# Reshaping a minibinder against a DinB family protein

The target was a DinB family protein from Bacteroidota: MLKEISKKQLTELKKILDQVKDSDYSKTIDVLENGTLGRHVRHILEFYECLFISNEGDTICYDDRKRNLLLEGNVRFACDYIDEISDQIDKIEINKRLLLKSKYEGSEVIMETSLFREITYNIEHTVHHLAIIRIAISSELKYIDLSQTFGFADSTVQFLKSQTVSV

The starting design was an 83-residue minibinder: SEIARLEREAAKLNRRLNPLRRESSKYSKRYIKIDRTSGKTKKGKRDMASNVRKMEHVTGKIYAVERKINPIERRIEELRRQQ

The two are predicted to dock like this:
């Protein structure tokens, strides 16, 4: 269930990126205060990288994530990275127990978490950036075909609510 | 018509992008594989540097083709607004 939600978000993102001209991925966009489409895609994918690709055993630390400027600057790389993340999501069988390490001003806090809780966090984090991407495309990249629901938090939240209500 | 001629010219240039984008994807997949397996070794670092140079080269080729396409598409848009 969470796997399907996460994969749907990534599939919708990839549909957008497949249409993006390579040079427009790093184009500064006025409505984003000179930000770029690639910056927001990088933010999404780096968090998934911590969970599925750069995992150091069963401990996750988003604060230690390595900035990968190819995710920000190369749309074809970002598309292929999405495919790799989706493949890792497909391989999930159980809600594996994990440790989450958070860093605060010279100290570390380690707490128990689970794979499904971290997927939920990534889904919520991704919604934020998809909303920003929608605004950028609607204002300055109008050649890209957007679904009516792309980048709206309400559609994701309503879907999650419909699944939990039936329990 | 002038729009139809420009559309055919843009389509011809767009077809040149397909093999370049496939080549770019080959290097992207290689990057990911090296990073997951051998990226910390001396050989892995050398292979990665070579791969990144190839990625940059093919990206430059893609940008060059897009620079030719973009003004054609702007001209088509201008002509359609005159209708």
């Amino acid at each position: 269930m969470l796997k399907e939600i996460s994969k749907k978000q990534l599939t919708e993102l990839k549909k957008i990126l497949d249409q993006v001209k390579d040079s427009d991925y790093s184009k500064t966009i006025d409505v984003l205060e000179n930000g770029t489409l690639g910056r927001h895609v990088r933010h999404i994918l780096e968090f998934y990288e911590c969970l599925f690709i750069s995992n150091e055993g069963d401990t996750i630390c988003y604060d230690d994530r390595k900035r990968n400027l190819l995710l920000e600057g190369n749309v074809r790389f970002a598309c292929d990275y999405i495919d790799e993340i989706s493949d890792q999501i497909d391989k999930i069988e159980i809600n594996k127990r994990l440790l989450l390490k958070s860093k605060y001003e010279g100290s570390e806090v380690i707490m128990e978490t689970s794979l499904f809780r971290e997927i939920t966090y990534n889904i919520e984090h991704t919604v934020h950036h998809l909303a920003i991407i929608r605004i950028a495309i609607s204002s300055e990249l109008k050649y890209i075909d957007l679904s009516q629901t792309f980048g709206f938090a309400d559609s994701t939240v309503q879907f999650l609510k419909s699944q939990t209500v039936s329990v | 018509s002038e729009i139809a001629r420009l559309e055919r010219e843009a389509a011809k240039l767009n077809r040149r992008l397909n093999p370049l984008r496939r080549e770019s994807s080959k290097y992207s997949k290689r990057y990911i594989k090296i990073d997951r397996t051998s990226g910390k070794t001396k050989k892995g670092k050398r292979d990665m540097a070579s791969n990144v140079r190839k990625m940059e080269h093919v990206t430059g080729k893609i940008y060059a083709v897009e620079r030719k396409i973009n003004p054609i598409e702007r001209r088509i848009e201008e002509l359609r607004r005159q209708q």

The binder's first helix lay across target Arg76, Phe77, Asp80, Tyr81 and Glu84, while its second reached Leu70 and the stretch from Lys21 to Ser23. All structures and binding effects here were computed, not measured. Each variant was compared with its parent, the best design up to that point.

## Across both helices

The first variant combined Tyr31Phe and Glu66Leu. Binder Tyr31 had rested on target Leu70 and Phe77, and Glu66 had hydrogen-bonded to Ser23 and the backbone of Asp22 and Ser23. The pair was expected to hurt badly, with no reliable pose emerging. Leucine cannot make those bonds, though either substitution could have been responsible.

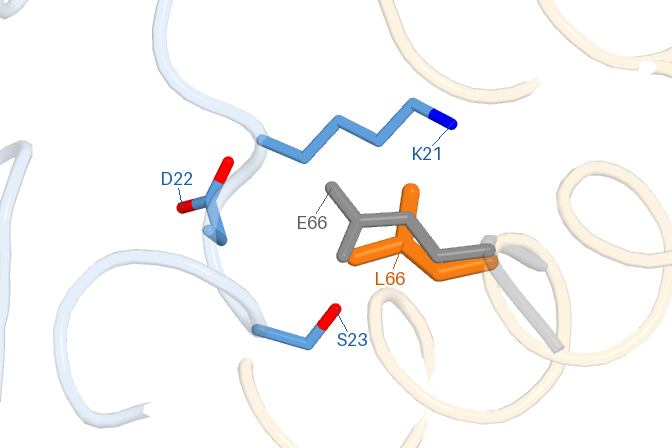
Glu66Leu by target Lys21, Asp22 and Ser23, with the old side chain gray, the new one orange and the target blue. Here and below, any dashes link polar atoms that lie close in one sampled model; a bond that most other predictions lack is treated as absent in the text.

Arg36Leu and Ile62Asn replaced a salt bridge partner of target Glu84 and a side chain packed against Asp22. They too were expected to hurt severely, and the binder could not be placed with confidence. Lost charge pairing, lost packing or both may explain it.

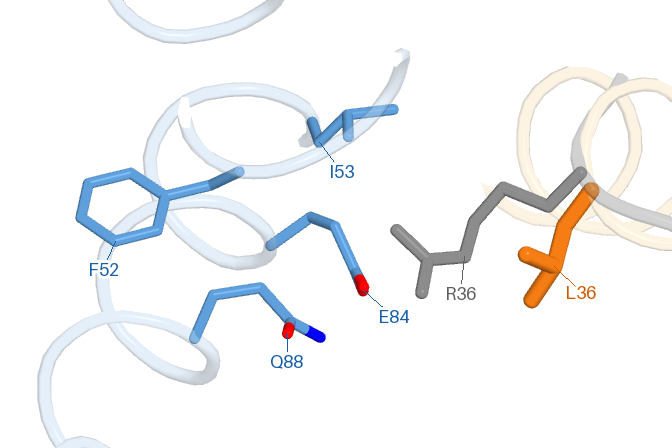
Arg36Leu near target Ile53 and Glu84.

## Helix 1 and the face around Phe77

Ser28Asp changed a serine that nestled against target Phe77 and Asp80 and hydrogen-bonded to the Phe77 backbone. This alone was expected to do great harm, leaving no dependable pose. A carboxylate so close to Asp80 was probably repelled.

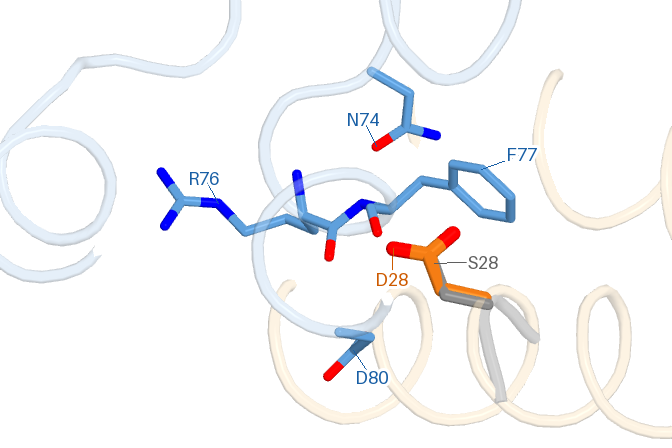
Ser28Asp by target Phe77 and Asp80.

Arg36His revisited the arginine paired with target Glu84. It was expected to help, and became the parent. Histidine gave up the salt bridge but packed against Ile53 and Glu84, while binder Met55 gained contact with Phe77. A compact ring may have fitted this edge better.

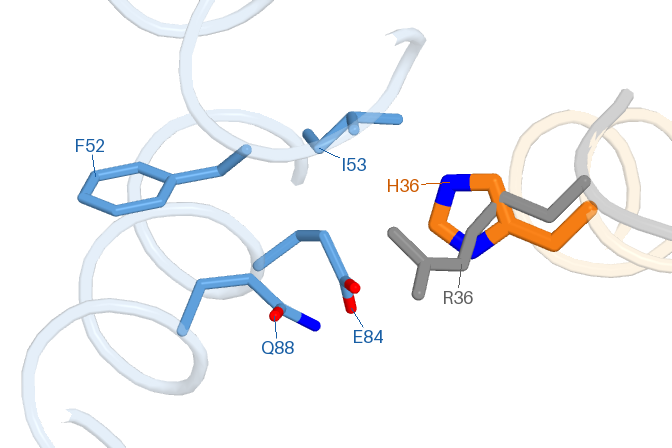
Arg36His near target Ile53 and Glu84.

Next came Lys29Arg, at a contact with target Asp80, and Tyr31Leu, over Leu70 and Phe77. Together they were expected to make little difference, and were not kept. Arg29 formed a salt bridge with Asp80, but Leu31 and Met55 both lost Leu70, so gains and losses may have cancelled.

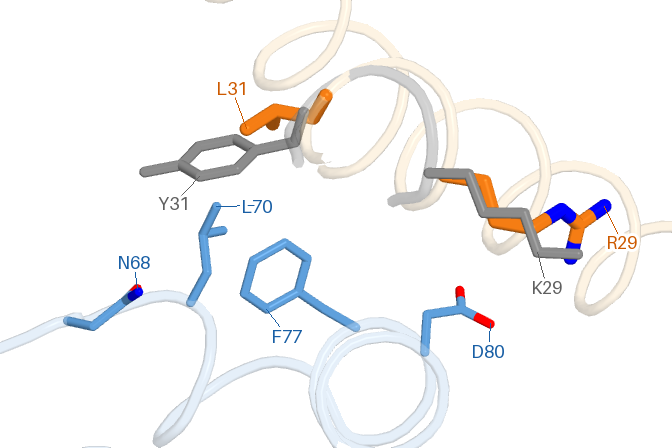
Tyr31Leu and Lys29Arg with target Leu70, Phe77 and Asp80.

## Around target Lys21, Asp22 and Ser23

Arg21Ala and Glu73Ile altered binder residues that formed salt bridges with target Asp22 and Lys21, respectively. The variant was expected to hurt greatly. Ala21 still touched Arg76, but Ile73 only grazed Lys21. Losing both charge pairs plausibly loosened this end, despite a new bridge elsewhere from binder Asp35 to target Lys66.

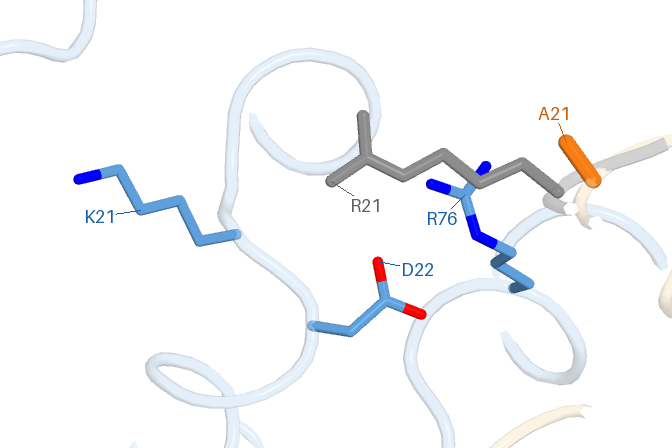
Arg21Ala by target Asp22 and Arg76.

Tyr63Phe took the hydroxyl off a ring lying against target Asp22 and Ser23. The change was expected to hurt. Phenylalanine kept those contacts, and although binder His36 slipped off Ile53, the contacts offered no clear explanation.

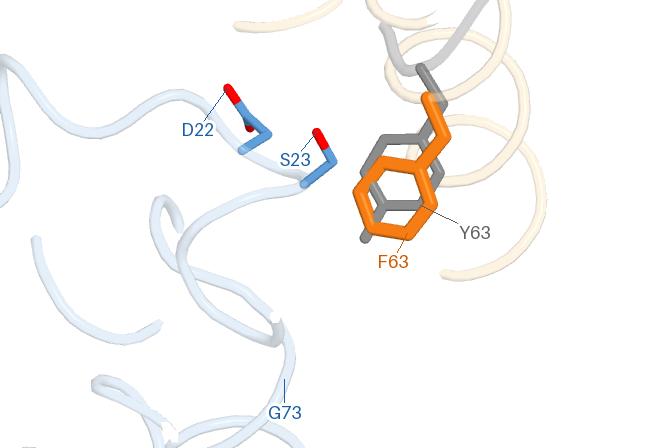
Tyr63Phe against target Asp22 and Ser23.

Arg21Glu, at the bridge to target Asp22, was paired with Tyr31Phe, over Leu70 and Phe77. A heavy penalty was expected, and no convincing pose appeared. Glutamate may have repelled Asp22, though its effect could not be separated from the missing hydroxyl.

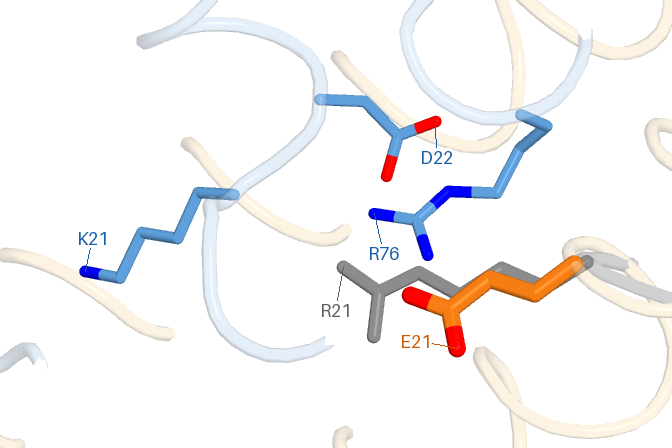
Arg21Glu near target Asp22 and Arg76.

Arg21His and Glu66Leu changed the same bridge along with the hydrogen bonds to target Asp22 and Ser23. This combination was expected to hurt sharply, again without a trustworthy pose. Stripping polar contacts from both sides of Asp22 was a plausible cause.

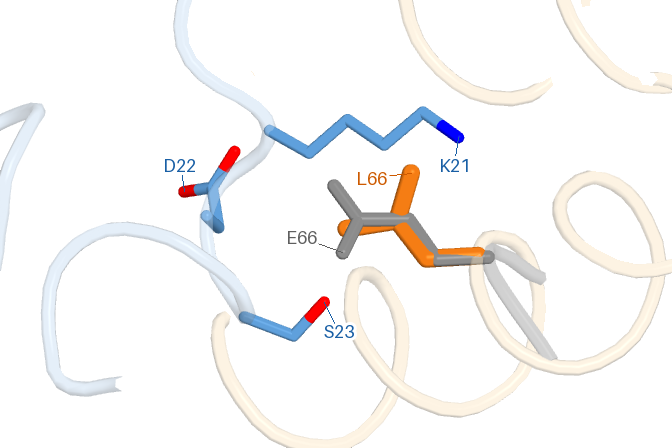
Glu66Leu beside target Lys21, Asp22 and Ser23.

## The middle of the interface

Ser28Tyr and Glu66Lys replaced the serine against target Phe77 and the glutamate bonded to Ser23. They were expected to hurt considerably, and the binder's placement became uncertain. Tyrosine may have been too bulky, and lysine cannot accept hydrogen bonds from the backbone.

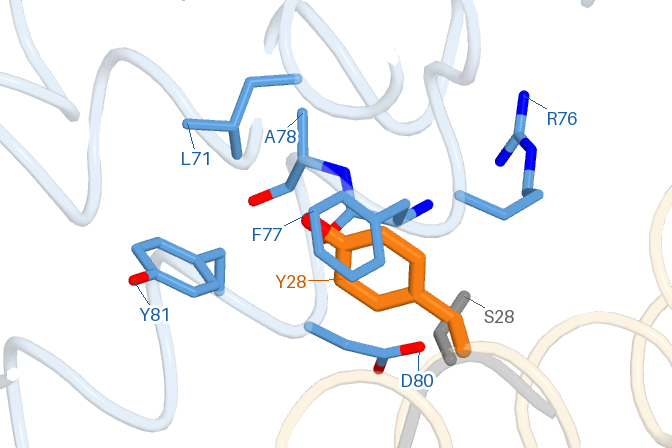
Ser28Tyr among target Phe77, Asp80 and Tyr81.

Ser28Ala removed only the hydroxyl that bonded to the backbone of target Phe77. It was expected to hurt. Alanine still packed against Phe77 and Asp80, which suggested that the hydrogen bond mattered as well as small size.

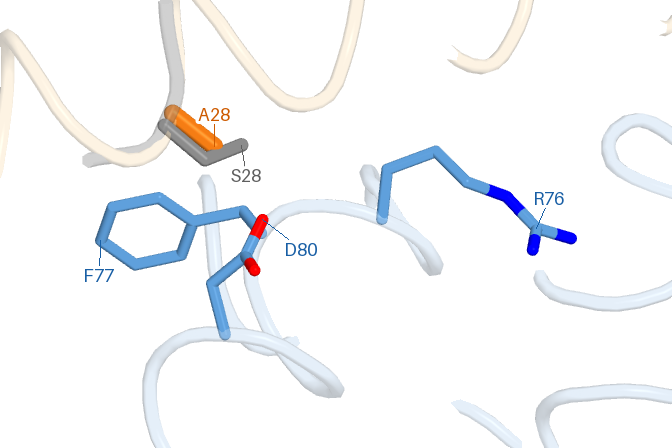
Ser28Ala against target Phe77 and Asp80.

Arg21Thr, at the bridge to target Asp22, came with Met55Arg, where methionine had covered Leu70 and Phe77. The expected harm was large, with no credible pose. A charge on that hydrophobic patch could be costly, but Met55Arg was not tested alone.

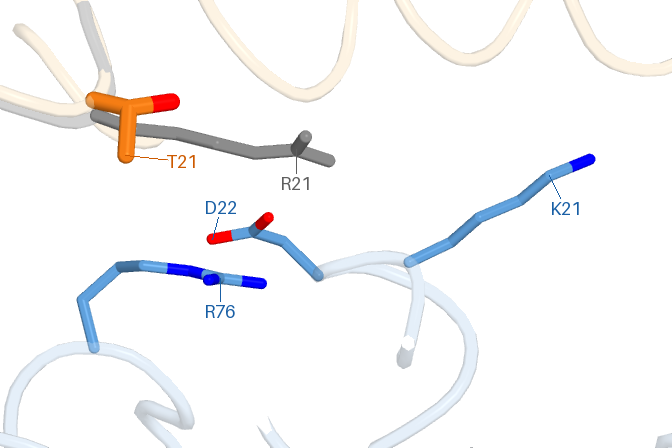
Arg21Thr near target Asp22 and Arg76.

Ile32Leu and Thr59Lys followed. Binder Ile32 had packed against target Phe77, Asp80, Tyr81 and Glu84, whereas Thr59 had scarcely reached Asn74. The pair was expected to help greatly, and both were carried forward. Leu32 kept all but the Glu84 contact, and Lys59 hydrogen-bonded to the Gly73 backbone. Binder Tyr31 also gained a hydrogen bond to Asn68, and His36 one to Glu84 while leaving Ile53. Lysine's reach and a subtle reseating of helix 1 may both have contributed.

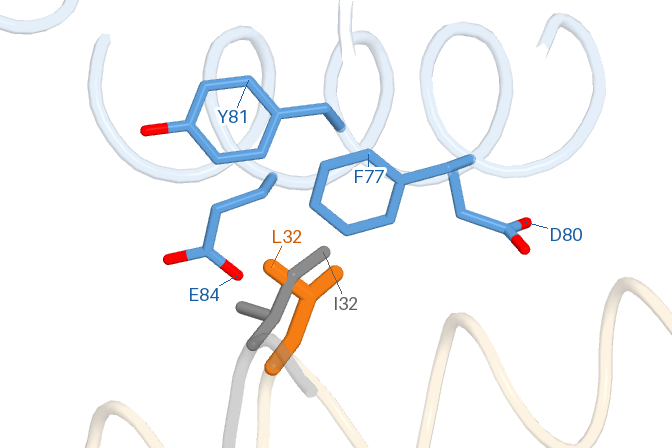
Ile32Leu by target Phe77, Asp80, Tyr81 and Glu84.

Tyr31Phe was then tried by itself, on a tyrosine now bonded to target Asn68 as well as packed on Leu70 and Phe77. It was expected to hurt. The packing survived, pointing to the lost hydrogen bond. Leucine had been tolerated here alongside Lys29Arg, but before that bond existed.

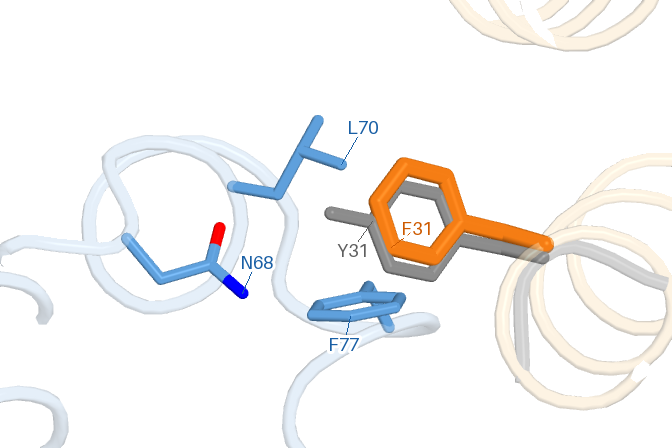
Tyr31Phe with target Asn68, Leu70 and Phe77.

## The contacts near Asp22

Arg21Lys swapped the positive residue that bridged to target Asp22 near Arg76. No real change was expected, and the parent stayed. Lysine packed against Arg76 without forming the bridge, so that bridge seemed dispensable, at least with the charge retained.

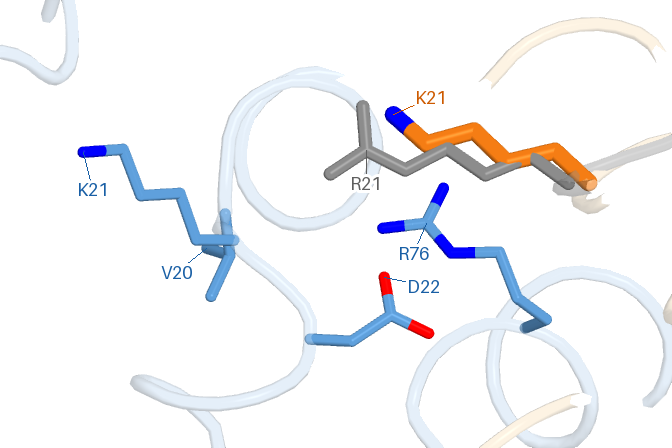
Arg21Lys near target Asp22 and Arg76.

Glu73Lys reversed the charge of the binder residue paired with target Lys21. The reversal was expected to hurt. It left like charges side by side, probably turning attraction into repulsion.

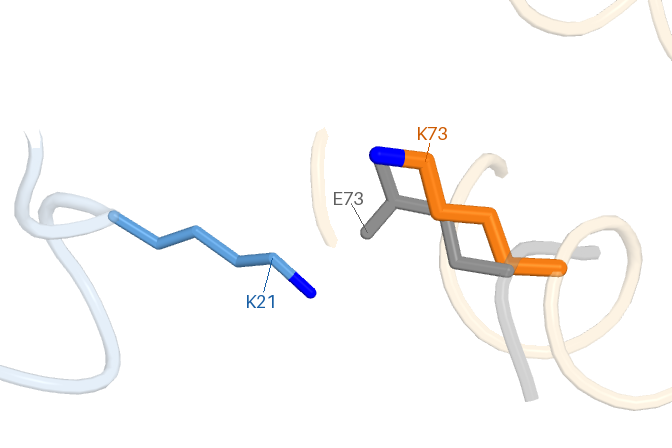
Glu73Lys beside target Lys21.

Lys59Ser and Tyr63Asn shortened the side chains that reached the target's Gly73 backbone and its Asp22 and Ser23. They were expected to hurt a great deal, and no pose was well supported. The shorter residues may have failed to span the gap.

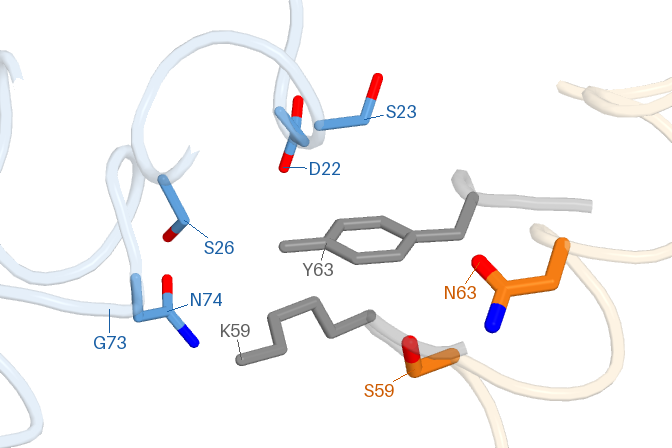
Tyr63Asn and Lys59Ser near target Asp22, Ser23 and Gly73.

## Beside Arg76 and Asp80

Ser24Thr and Ser25Lys changed serines that touched target Arg76 and hydrogen-bonded to Asp80, respectively. This variant was expected to help, and was kept. Thr24 stayed on Arg76, while Lys25 formed a salt bridge with Asp80. Elsewhere, binder Val52 met Leu70, Glu56 bonded to Asn74, and Leu32 traded Phe77 and Asp80 for Glu84. The new charge pair was a plausible benefit, though neither substitution was isolated.

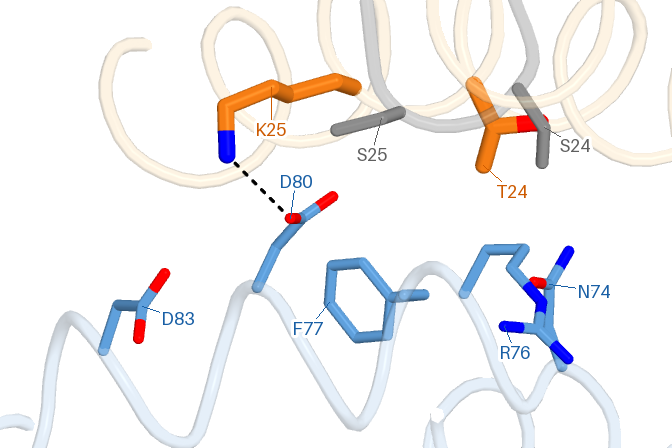
Ser24Thr and Ser25Lys by target Arg76 and Asp80.

## What this target wants

That variant was the best overall, carrying Ser24Thr, Ser25Lys, Ile32Leu, Arg36His and Thr59Lys. Its modelled interface was confident, and it was predicted to bind far better than the start.

Its sequence was: SEIARLEREAAKLNRRLNPLRRETKKYSKRYLKIDHTSGKTKKGKRDMASNVRKMEHVKGKIYAVERKINPIERRIEELRRQQ

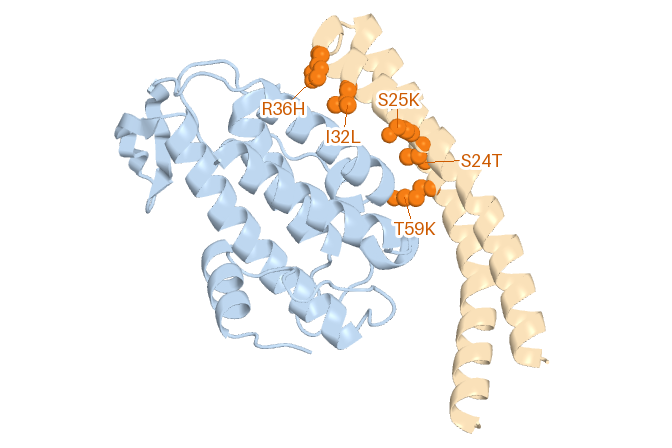
The final complex, with the target pale blue, the binder pale orange and the substituted side chains as orange spheres.

On helix 1, the predictions favored a small hydrogen-bonding serine at binder position 28, and tyrosine at 31 to cover target Leu70 and Phe77 while reaching Asn68. Histidine beat arginine at 36, although it made no clear contact in the final model, and arginine or lysine served at 21. Thr24 on Arg76, Lys25 opposite Asp80 and Leu32 against Tyr81 were favored, but only as members of pairs.

On helix 2, they favored Tyr63 over Asp22 and Ser23, and an acidic residue at 73 facing Lys21. With evidence only from paired changes, they also supported hydrophobic Met55 and Ile62, a long Lys59 reaching the Gly73 backbone, and Glu66 bonding to Asp22 and Ser23.

The predictions argued against an acid at binder position 28, and probably bulk there too, against a positive charge at 73, and against trimming the hydroxyls from Ser28, Tyr31 or Tyr63.